The target is an immunity protein 45 domain-containing protein from Betaproteobacteria. The site considered here consists mostly of loops, with a short stretch of strand and one helical residue, and the binder is a nanobody (VHH). All structures and binding effects described here are computed, not measured in a laboratory.

Target sequence: MKWGRLIDFPDEPLPRGTLLKFPAKYPFESIVVLMVCEQIGEKDKWLHGLVTITGHKAGINPLQLLPAESSYSRGSAALSRTWLVENWEHWCYPDCDVRDVLTRSPLAAEEL

Starting nanobody sequence: EVQLVESGGGLVQAGGSLRLSCVASGITSSLDYMAWYRQPPGNERDWVATIFGEDEYYADSVKGRFTVSRDNAKNTLYLQMNSLEPEDTATYYCWDQYQGIWGQGTLVTVSS

Co-folded model of the target and the binder:
């Protein structure tokens, strides 16, 4: 119950720390998890990035910046779910159907 | 395990106000990432509002009319609903994003 589909509740934003899990294909692991990161933006130009947190790509390229249109609202610490669904192929992982992408809240310390 | 119990629903005329409460009980829980959803009669559940840390997010349909808040001393999440419209008629649910747990719901009926 902690994981839900990214495509559900399209108006609900994805705050910083949100995890995105999806199936991937060789040469990657069968499951990849990204984390929504808050970026320090110049006058609200860049608010979010995605960082891989699983497998041997974990931590690589933590400065992948999403365009300003990805923000739920100007200056917010949350990613627009609608934007992400519409732009999944271009900005994330085109070999996964966006309907197979799962999302959950940030990890709590007691889960570790 | 956290249990969530909503209350405060009822019948109200258009233009009126209600305050919904969601009391968290069981193990000590953080109210840092909580949300309100609603399910209109015969329709799917829709997102209403989220509190995440210091941030609040609102669906466009309720922005300016509804306010989410919390009282950590009472382990209670609130939804203040003002300027109610017949379209706000629904069963309202609170949701703990970290625990992945729904409350039982409280019915709000707004008459014209």

Residues are numbered sequentially along each chain, not by an antibody scheme. Each round changes the baseline, meaning the best nanobody so far. The first baseline is the starting design, which has no reliably predicted position on the target.

Round 1, with leucine in place of both Tyr57 in CDR2 and Trp95 in CDR3, scores below the baseline. Two aromatic rings are removed, but neither design docks reliably, so contacts cannot explain the result.

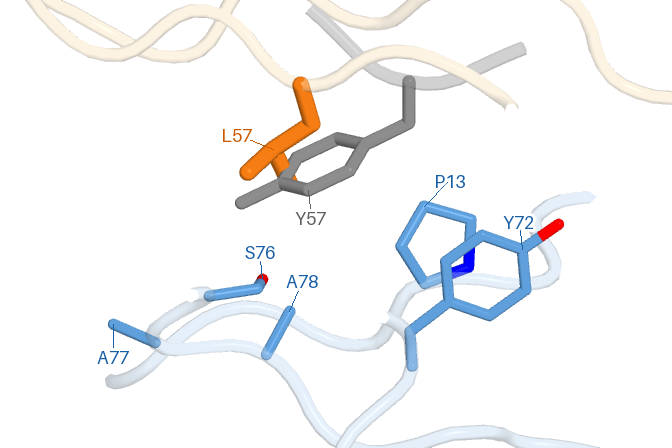
Leucine (orange) in place of Tyr57 (gray), with target Pro13, Tyr72 and Ala78 (blue). The close-ups each come from a single predicted structure, whose polar contacts are dashed; some don't hold up in repeat predictions, and the text doesn't count them.

Round 2 puts glycine in place of Tyr33 in CDR1, aspartate in place of Phe52 in CDR2, and phenylalanine and lysine in place of Tyr98 and Gly100 in CDR3. The set is computed to be unfavorable, and the binding mode remains undefined.

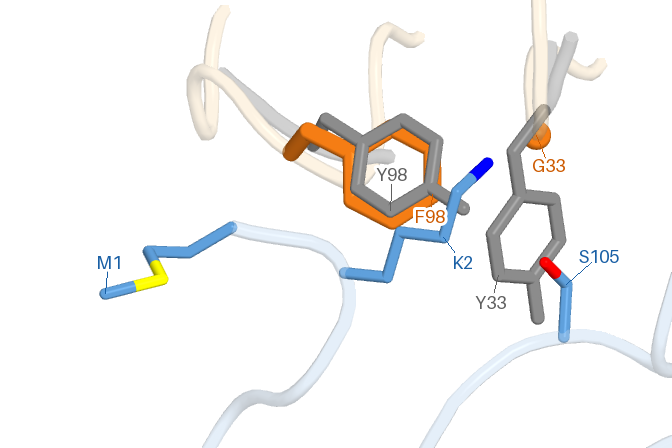
Phenylalanine in place of Tyr98 and glycine in place of Tyr33, with target Met1, Lys2 and Ser105.

In round 3, isoleucine in place of Thr50 and methionine in place of Tyr57 are disfavored by the calculation. Both CDR2 positions lose a hydroxyl, again with no dependable complex to interpret.

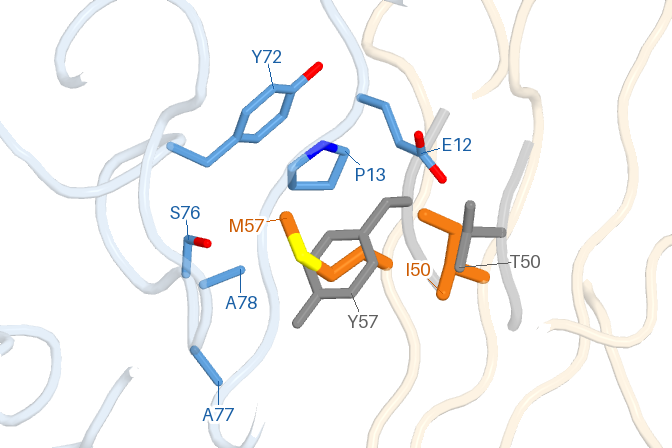
Methionine in place of Tyr57 and isoleucine in place of Thr50, with target Glu12, Pro13 and Tyr72.

Round 4, with arginine in place of both Gln97 and Gly100 in CDR3, gives a better predicted binder that becomes the baseline. A defined pose emerges, in which both arginines lie against target Phe9 and Arg97 forms a salt bridge with target Glu12. This charge pair plausibly helps locate the loop, although neither change is tested alone.

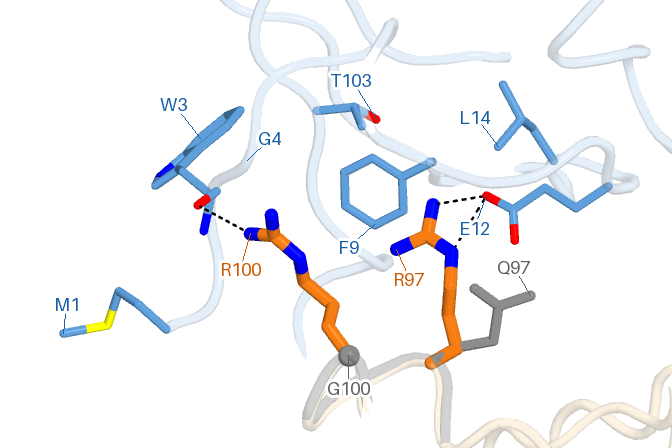
Arginine in place of Gln97 and Gly100, with target Trp3, Phe9 and Glu12.

In round 5, phenylalanine in place of Arg97 and isoleucine in place of Arg100 score far below the baseline. The defined pose disappears. Hydrophobic side chains might suit target Phe9, but they cannot balance the charge of target Glu12.

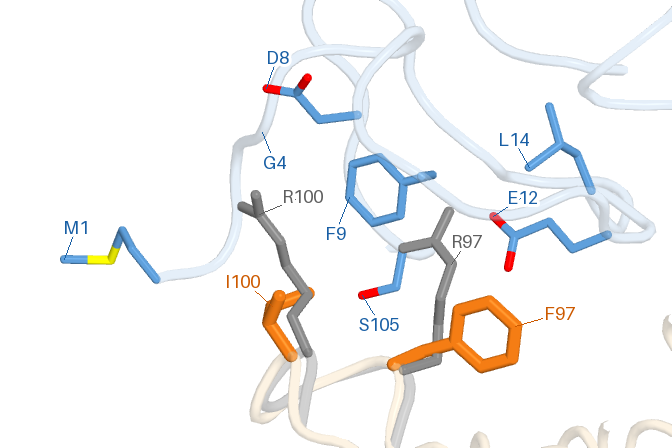
Phenylalanine in place of Arg97 and isoleucine in place of Arg100, with target Phe9 and Glu12.

Round 6 combines glutamine in place of Arg97 with leucine in place of Tyr57, Tyr98 and Arg100, and is strongly disfavored by the calculation. In the baseline, Tyr57 rests on target Pro13, Pro15 and Ala78, and Tyr98 on target Ser105. Without these rings and both arginines, docking becomes uncertain.

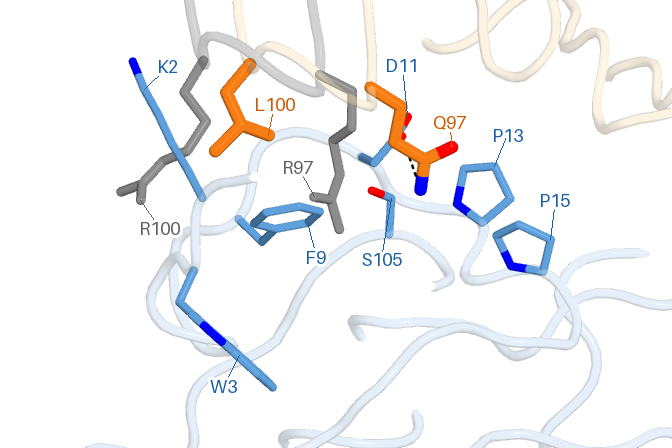
Glutamine in place of Arg97 and leucine in place of Arg100, with target Phe9, Pro13 and Ser105.

Round 7, with histidine in place of Tyr57 and leucine in place of Tyr98, yields a much poorer predicted binder. The pose is lost although both arginines remain, suggesting that at least one tyrosine also supports it. Histidine, smaller and more polar, may cover the target's prolines less well.

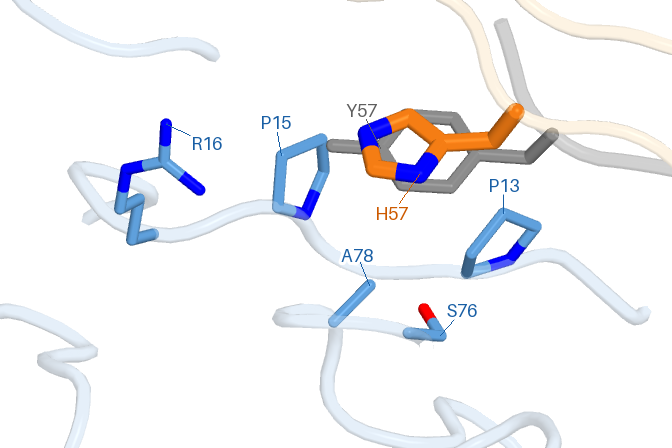
Histidine in place of Tyr57, with target Pro13, Pro15 and Ala78.

In round 8, asparagine in place of Phe52 and tyrosine in place of Arg100 are favored by the calculation and carried forward. Asn52 keeps contact with target Pro15 but not Pro106, while Tyr100 reaches target Lys2 and Gly4 as well as Phe9. The nanobody also shifts: its Tyr33 moves from target Pro15 to Pro106, and its framework Tyr37 leaves target Pro10 and Asp11 to meet Phe9 and hydrogen-bond with Glu12. The gain may reflect the new ring, the repositioning or both.

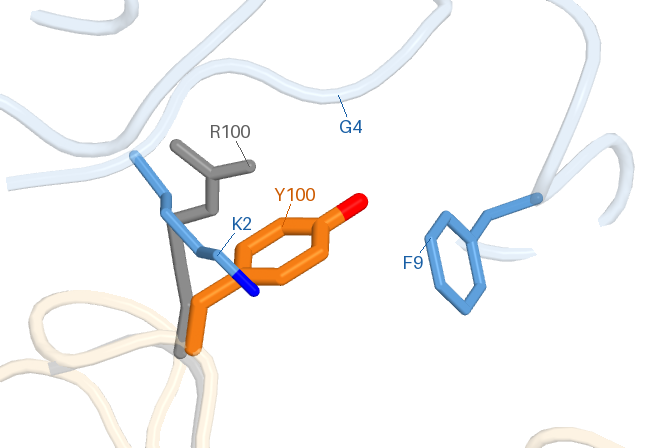
Tyrosine in place of Arg100, with target Lys2, Gly4 and Phe9.

Round 9, with phenylalanine in place of Tyr33 and glutamine in place of Arg97, is computed to be highly unfavorable. The ring beside target Ser105 and Pro106 loses its hydroxyl, target Glu12 loses its charged partner, and no clear pose remains. The missing charge is a likely contributor, consistent with rounds 5 and 6.

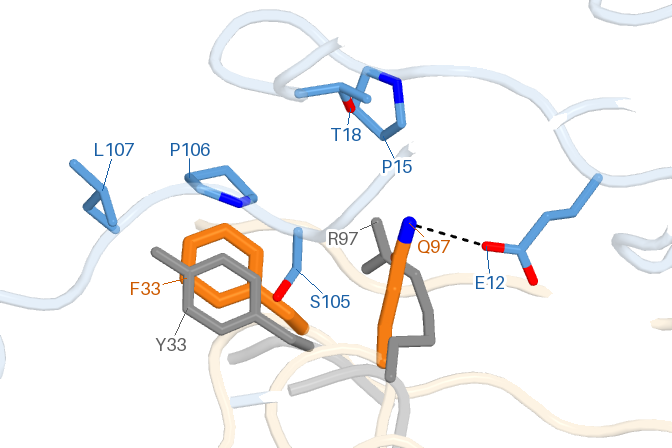
Glutamine in place of Arg97 and phenylalanine in place of Tyr33, with target Glu12, Ser105 and Pro106.

Round 10 puts leucine in place of Ala35 and Asn52, glutamate in place of Asp55, and serine in place of Ala59. It scores far below the baseline and cannot be placed reliably. Beforehand, Ala35 and Ala59 only graze target Glu12 and Tyr72, respectively, Asn52 meets target Pro15, and Asp55 pairs with target Arg16. Crowding near Glu12 or altered salt-bridge geometry could be responsible.

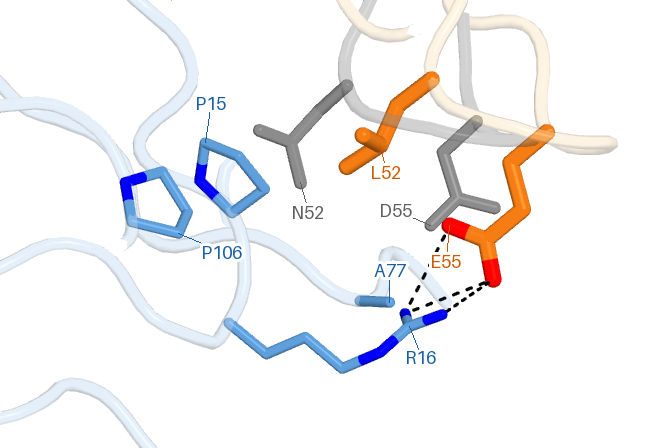
Leucine in place of Asn52 and glutamate in place of Asp55, with target Pro15, Arg16 and Pro106.

Round 11 puts asparagine in place of Tyr33, phenylalanine in place of Asn52, and tryptophan in place of Tyr57 and Tyr58. It scores above the baseline and replaces it. Asn33 trades ring packing for a hydrogen bond to target Ser105, and Phe52 regains target Pro106. Trp57 keeps the tyrosine's contacts with target Pro13, Pro15, Tyr72 and Ala78, extends to Gly75 and Ser76, and hydrogen-bonds to the Ser76 backbone.

The backbone of binder residue 58 retains its bond to target Tyr72 and adds one to the Arg74 backbone, while binder Asp55 and the Glu56 backbone gain bonds to target Ser76. Together, the changes appear to seat CDR2 more closely along this target loop.

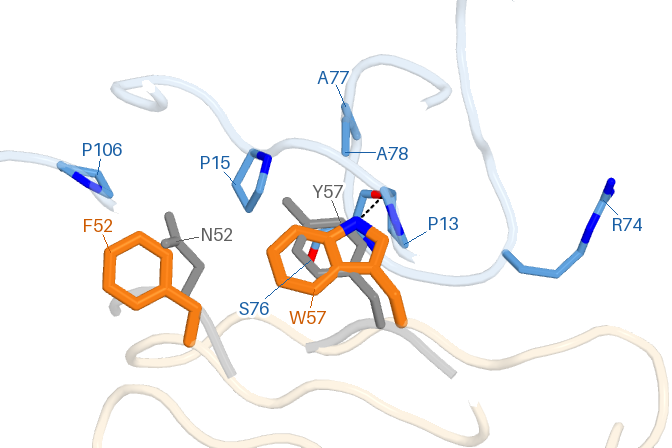
Tryptophan in place of Tyr57 and phenylalanine in place of Asn52, with target Pro13, Pro15, Ser76 and Pro106.

Round 12, with isoleucine in place of Glu56, tyrosine in place of Trp57 and Trp58, and arginine in place of Tyr100, scores about level with the baseline, which is retained. CDR2 loses its bonds to target Ser76 and the Arg74 backbone. Arg100 keeps the contacts Tyr100 now makes with target Lys2 and Trp3, but not those with Gly4 and Thr103. New contacts, from Phe52 to target Arg16 and from Arg97 to target Pro15, may compensate, but do not fully explain the tie.

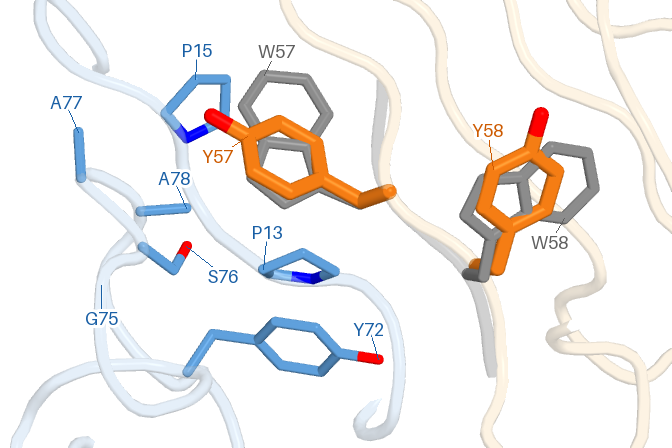
Tyrosine in place of Trp57 and Trp58, with target Pro13, Tyr72 and Ser76.

In round 13, tyrosine in place of Phe52 and proline in place of Arg97 make a far poorer predicted binder, with no settled pose. Baseline Arg97 pairs with target Glu12 and bonds through its backbone to target Ser105. Proline removes the charge and constrains the backbone, though the hydroxyl added near target Pro15 and Pro106 may also matter.

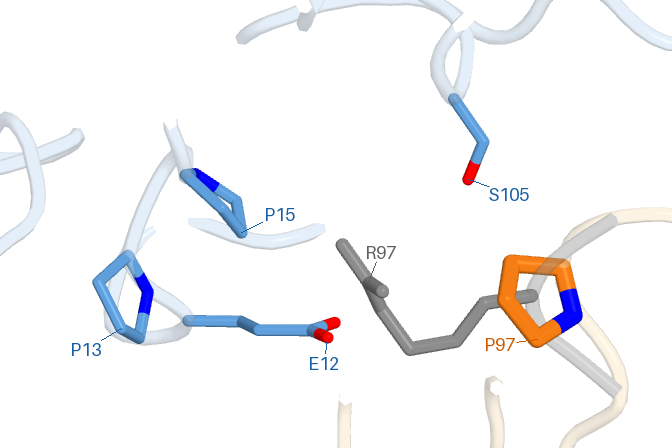
Proline in place of Arg97, with target Glu12 and Ser105.

Round 14 puts isoleucine in place of Asn33, glutamine in place of Glu56, tyrosine in place of Arg97 and arginine in place of Tyr100. The calculation strongly disfavors it, although a pose persists. Ile33 loses the hydrogen bond to target Ser105, Gln56 still holds target Ser76 through its backbone, and Arg100 behaves as in round 12. Tyr97 hydrogen-bonds to target Glu12, which may be a poor substitute for a salt bridge. Binder Thr50, Trp95 and Tyr98 also lose interactions with target Glu12, Phe9 and Glu111, respectively.

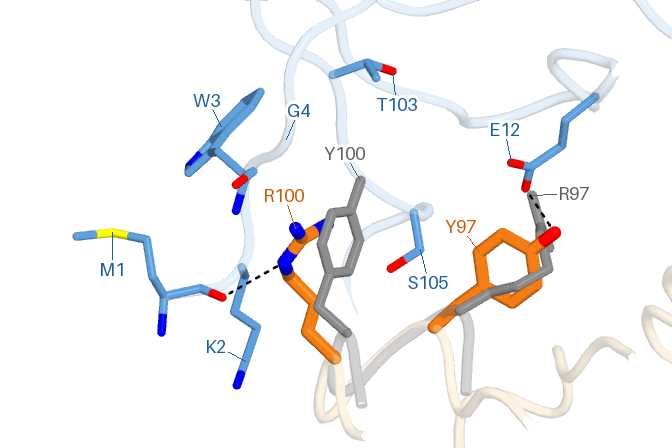
Arginine in place of Tyr100 and tyrosine in place of Arg97, with target Lys2, Trp3, Glu12 and Ser105.

In round 15, isoleucine in place of Phe52 and leucine in place of Tyr100 are computed to be very unfavorable, and docking becomes unreliable. Branched side chains may match target Pro15 and Pro106, and the stretch from Lys2 to Gly4, less well than flat rings. Leucine also lacks a hydroxyl for the target Thr103 backbone.

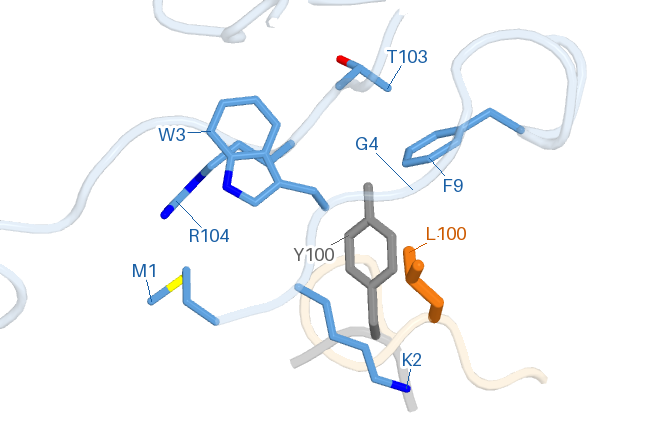
Leucine in place of Tyr100, with target Lys2, Trp3, Gly4 and Thr103.

Round 16, with serine in place of Ala59, lysine in place of Arg97, glutamine in place of Tyr98 and histidine in place of Tyr100, scores below the baseline. Ser59 stays peripheral, and Lys97 preserves the salt bridge to target Glu12. Gln98 exchanges contacts with target Ala108 and Glu111 for hydrogen bonds to Lys2 and Pro106. His100 keeps target Lys2 and bonds to Met1, but loses Trp3, Gly4 and Thr103. Reduced aromatic packing, along with lost bonds from binder Asp55 and Glu56 to target Ser76, may explain the decline.

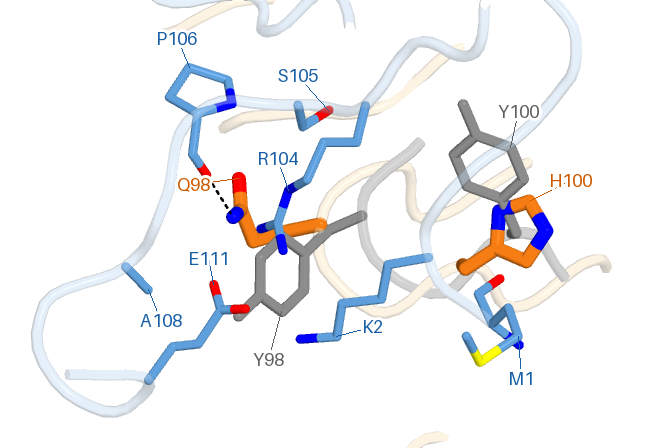
Glutamine in place of Tyr98 and histidine in place of Tyr100, with target Met1, Lys2, Pro106 and Glu111.

In round 17, glycine in place of Asp55 and serine in place of Tyr100 are heavily disfavored by the calculation, leaving no trustworthy pose. Glycine cannot pair with target Arg16, and serine is probably too short to cover target Lys2 to Gly4.

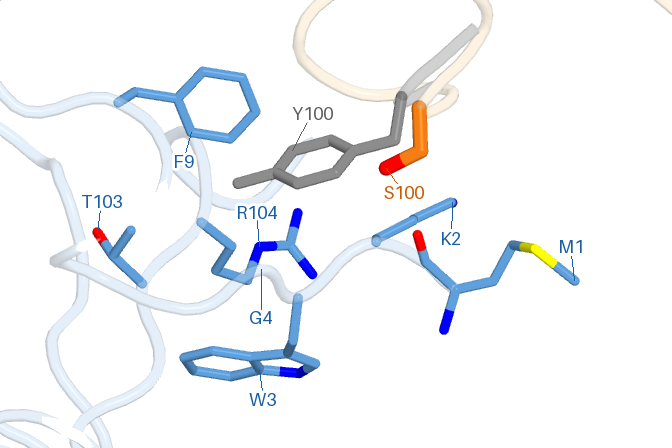
Serine in place of Tyr100, with target Lys2, Trp3, Gly4 and Thr103.

The best design is that of round 11, which differs from the start by Asn33, Trp57, Trp58, Arg97 and Tyr100. It is a far better predicted binder than the starting nanobody, and its interface is modelled with moderate confidence.

Final nanobody sequence: EVQLVESGGGLVQAGGSLRLSCVASGITSSLDNMAWYRQPPGNERDWVATIFGEDEWWADSVKGRFTVSRDNAKNTLYLQMNSLEPEDTATYYCWDRYQYIWGQGTLVTVSS

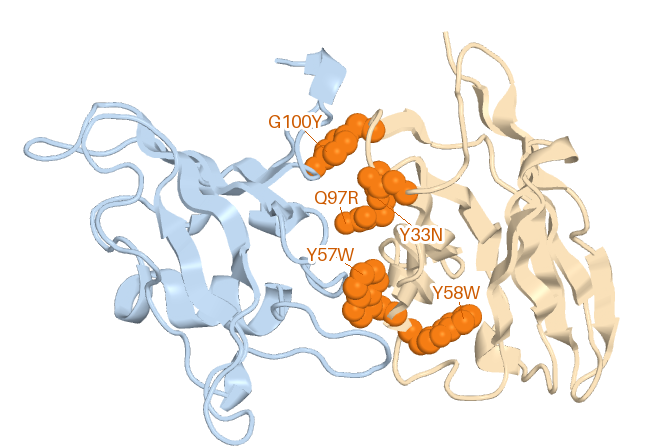
The final complex, with the target pale blue, the binder pale orange and side chains that differ from the start as orange spheres.

Because every round combines changes, preferences at single positions are inferences. In CDR3, the predictions favor a positive side chain at 97, arginine in the best designs, facing target Glu12, which also accepts hydrogen bonds from binder Tyr37 and Thr50. They favor tyrosine at 98 against target Ala108 and Glu111, and a large side chain with a polar tip at 100, tyrosine or possibly arginine, along the target's N-terminus. Binder Tyr37, Trp95 and Trp102 surround target Phe9 with aromatic rings.

In CDR2, the predictions favor tryptophan or tyrosine at 57 over target Pro13, Tyr72 and Ala78, aspartate at 55 opposite target Arg16, and phenylalanine or asparagine at 52 on target Pro15. Binder Asn33 bonds to target Ser105, while framework Trp47 covers target Asp11 to Pro13 and framework Asp60 pairs with target Arg74. The combinations predicted to weaken binding include those with a neutral residue at 97, a small one at 100, or aliphatic side chains in place of the rings at 52, 57, 98 and 100.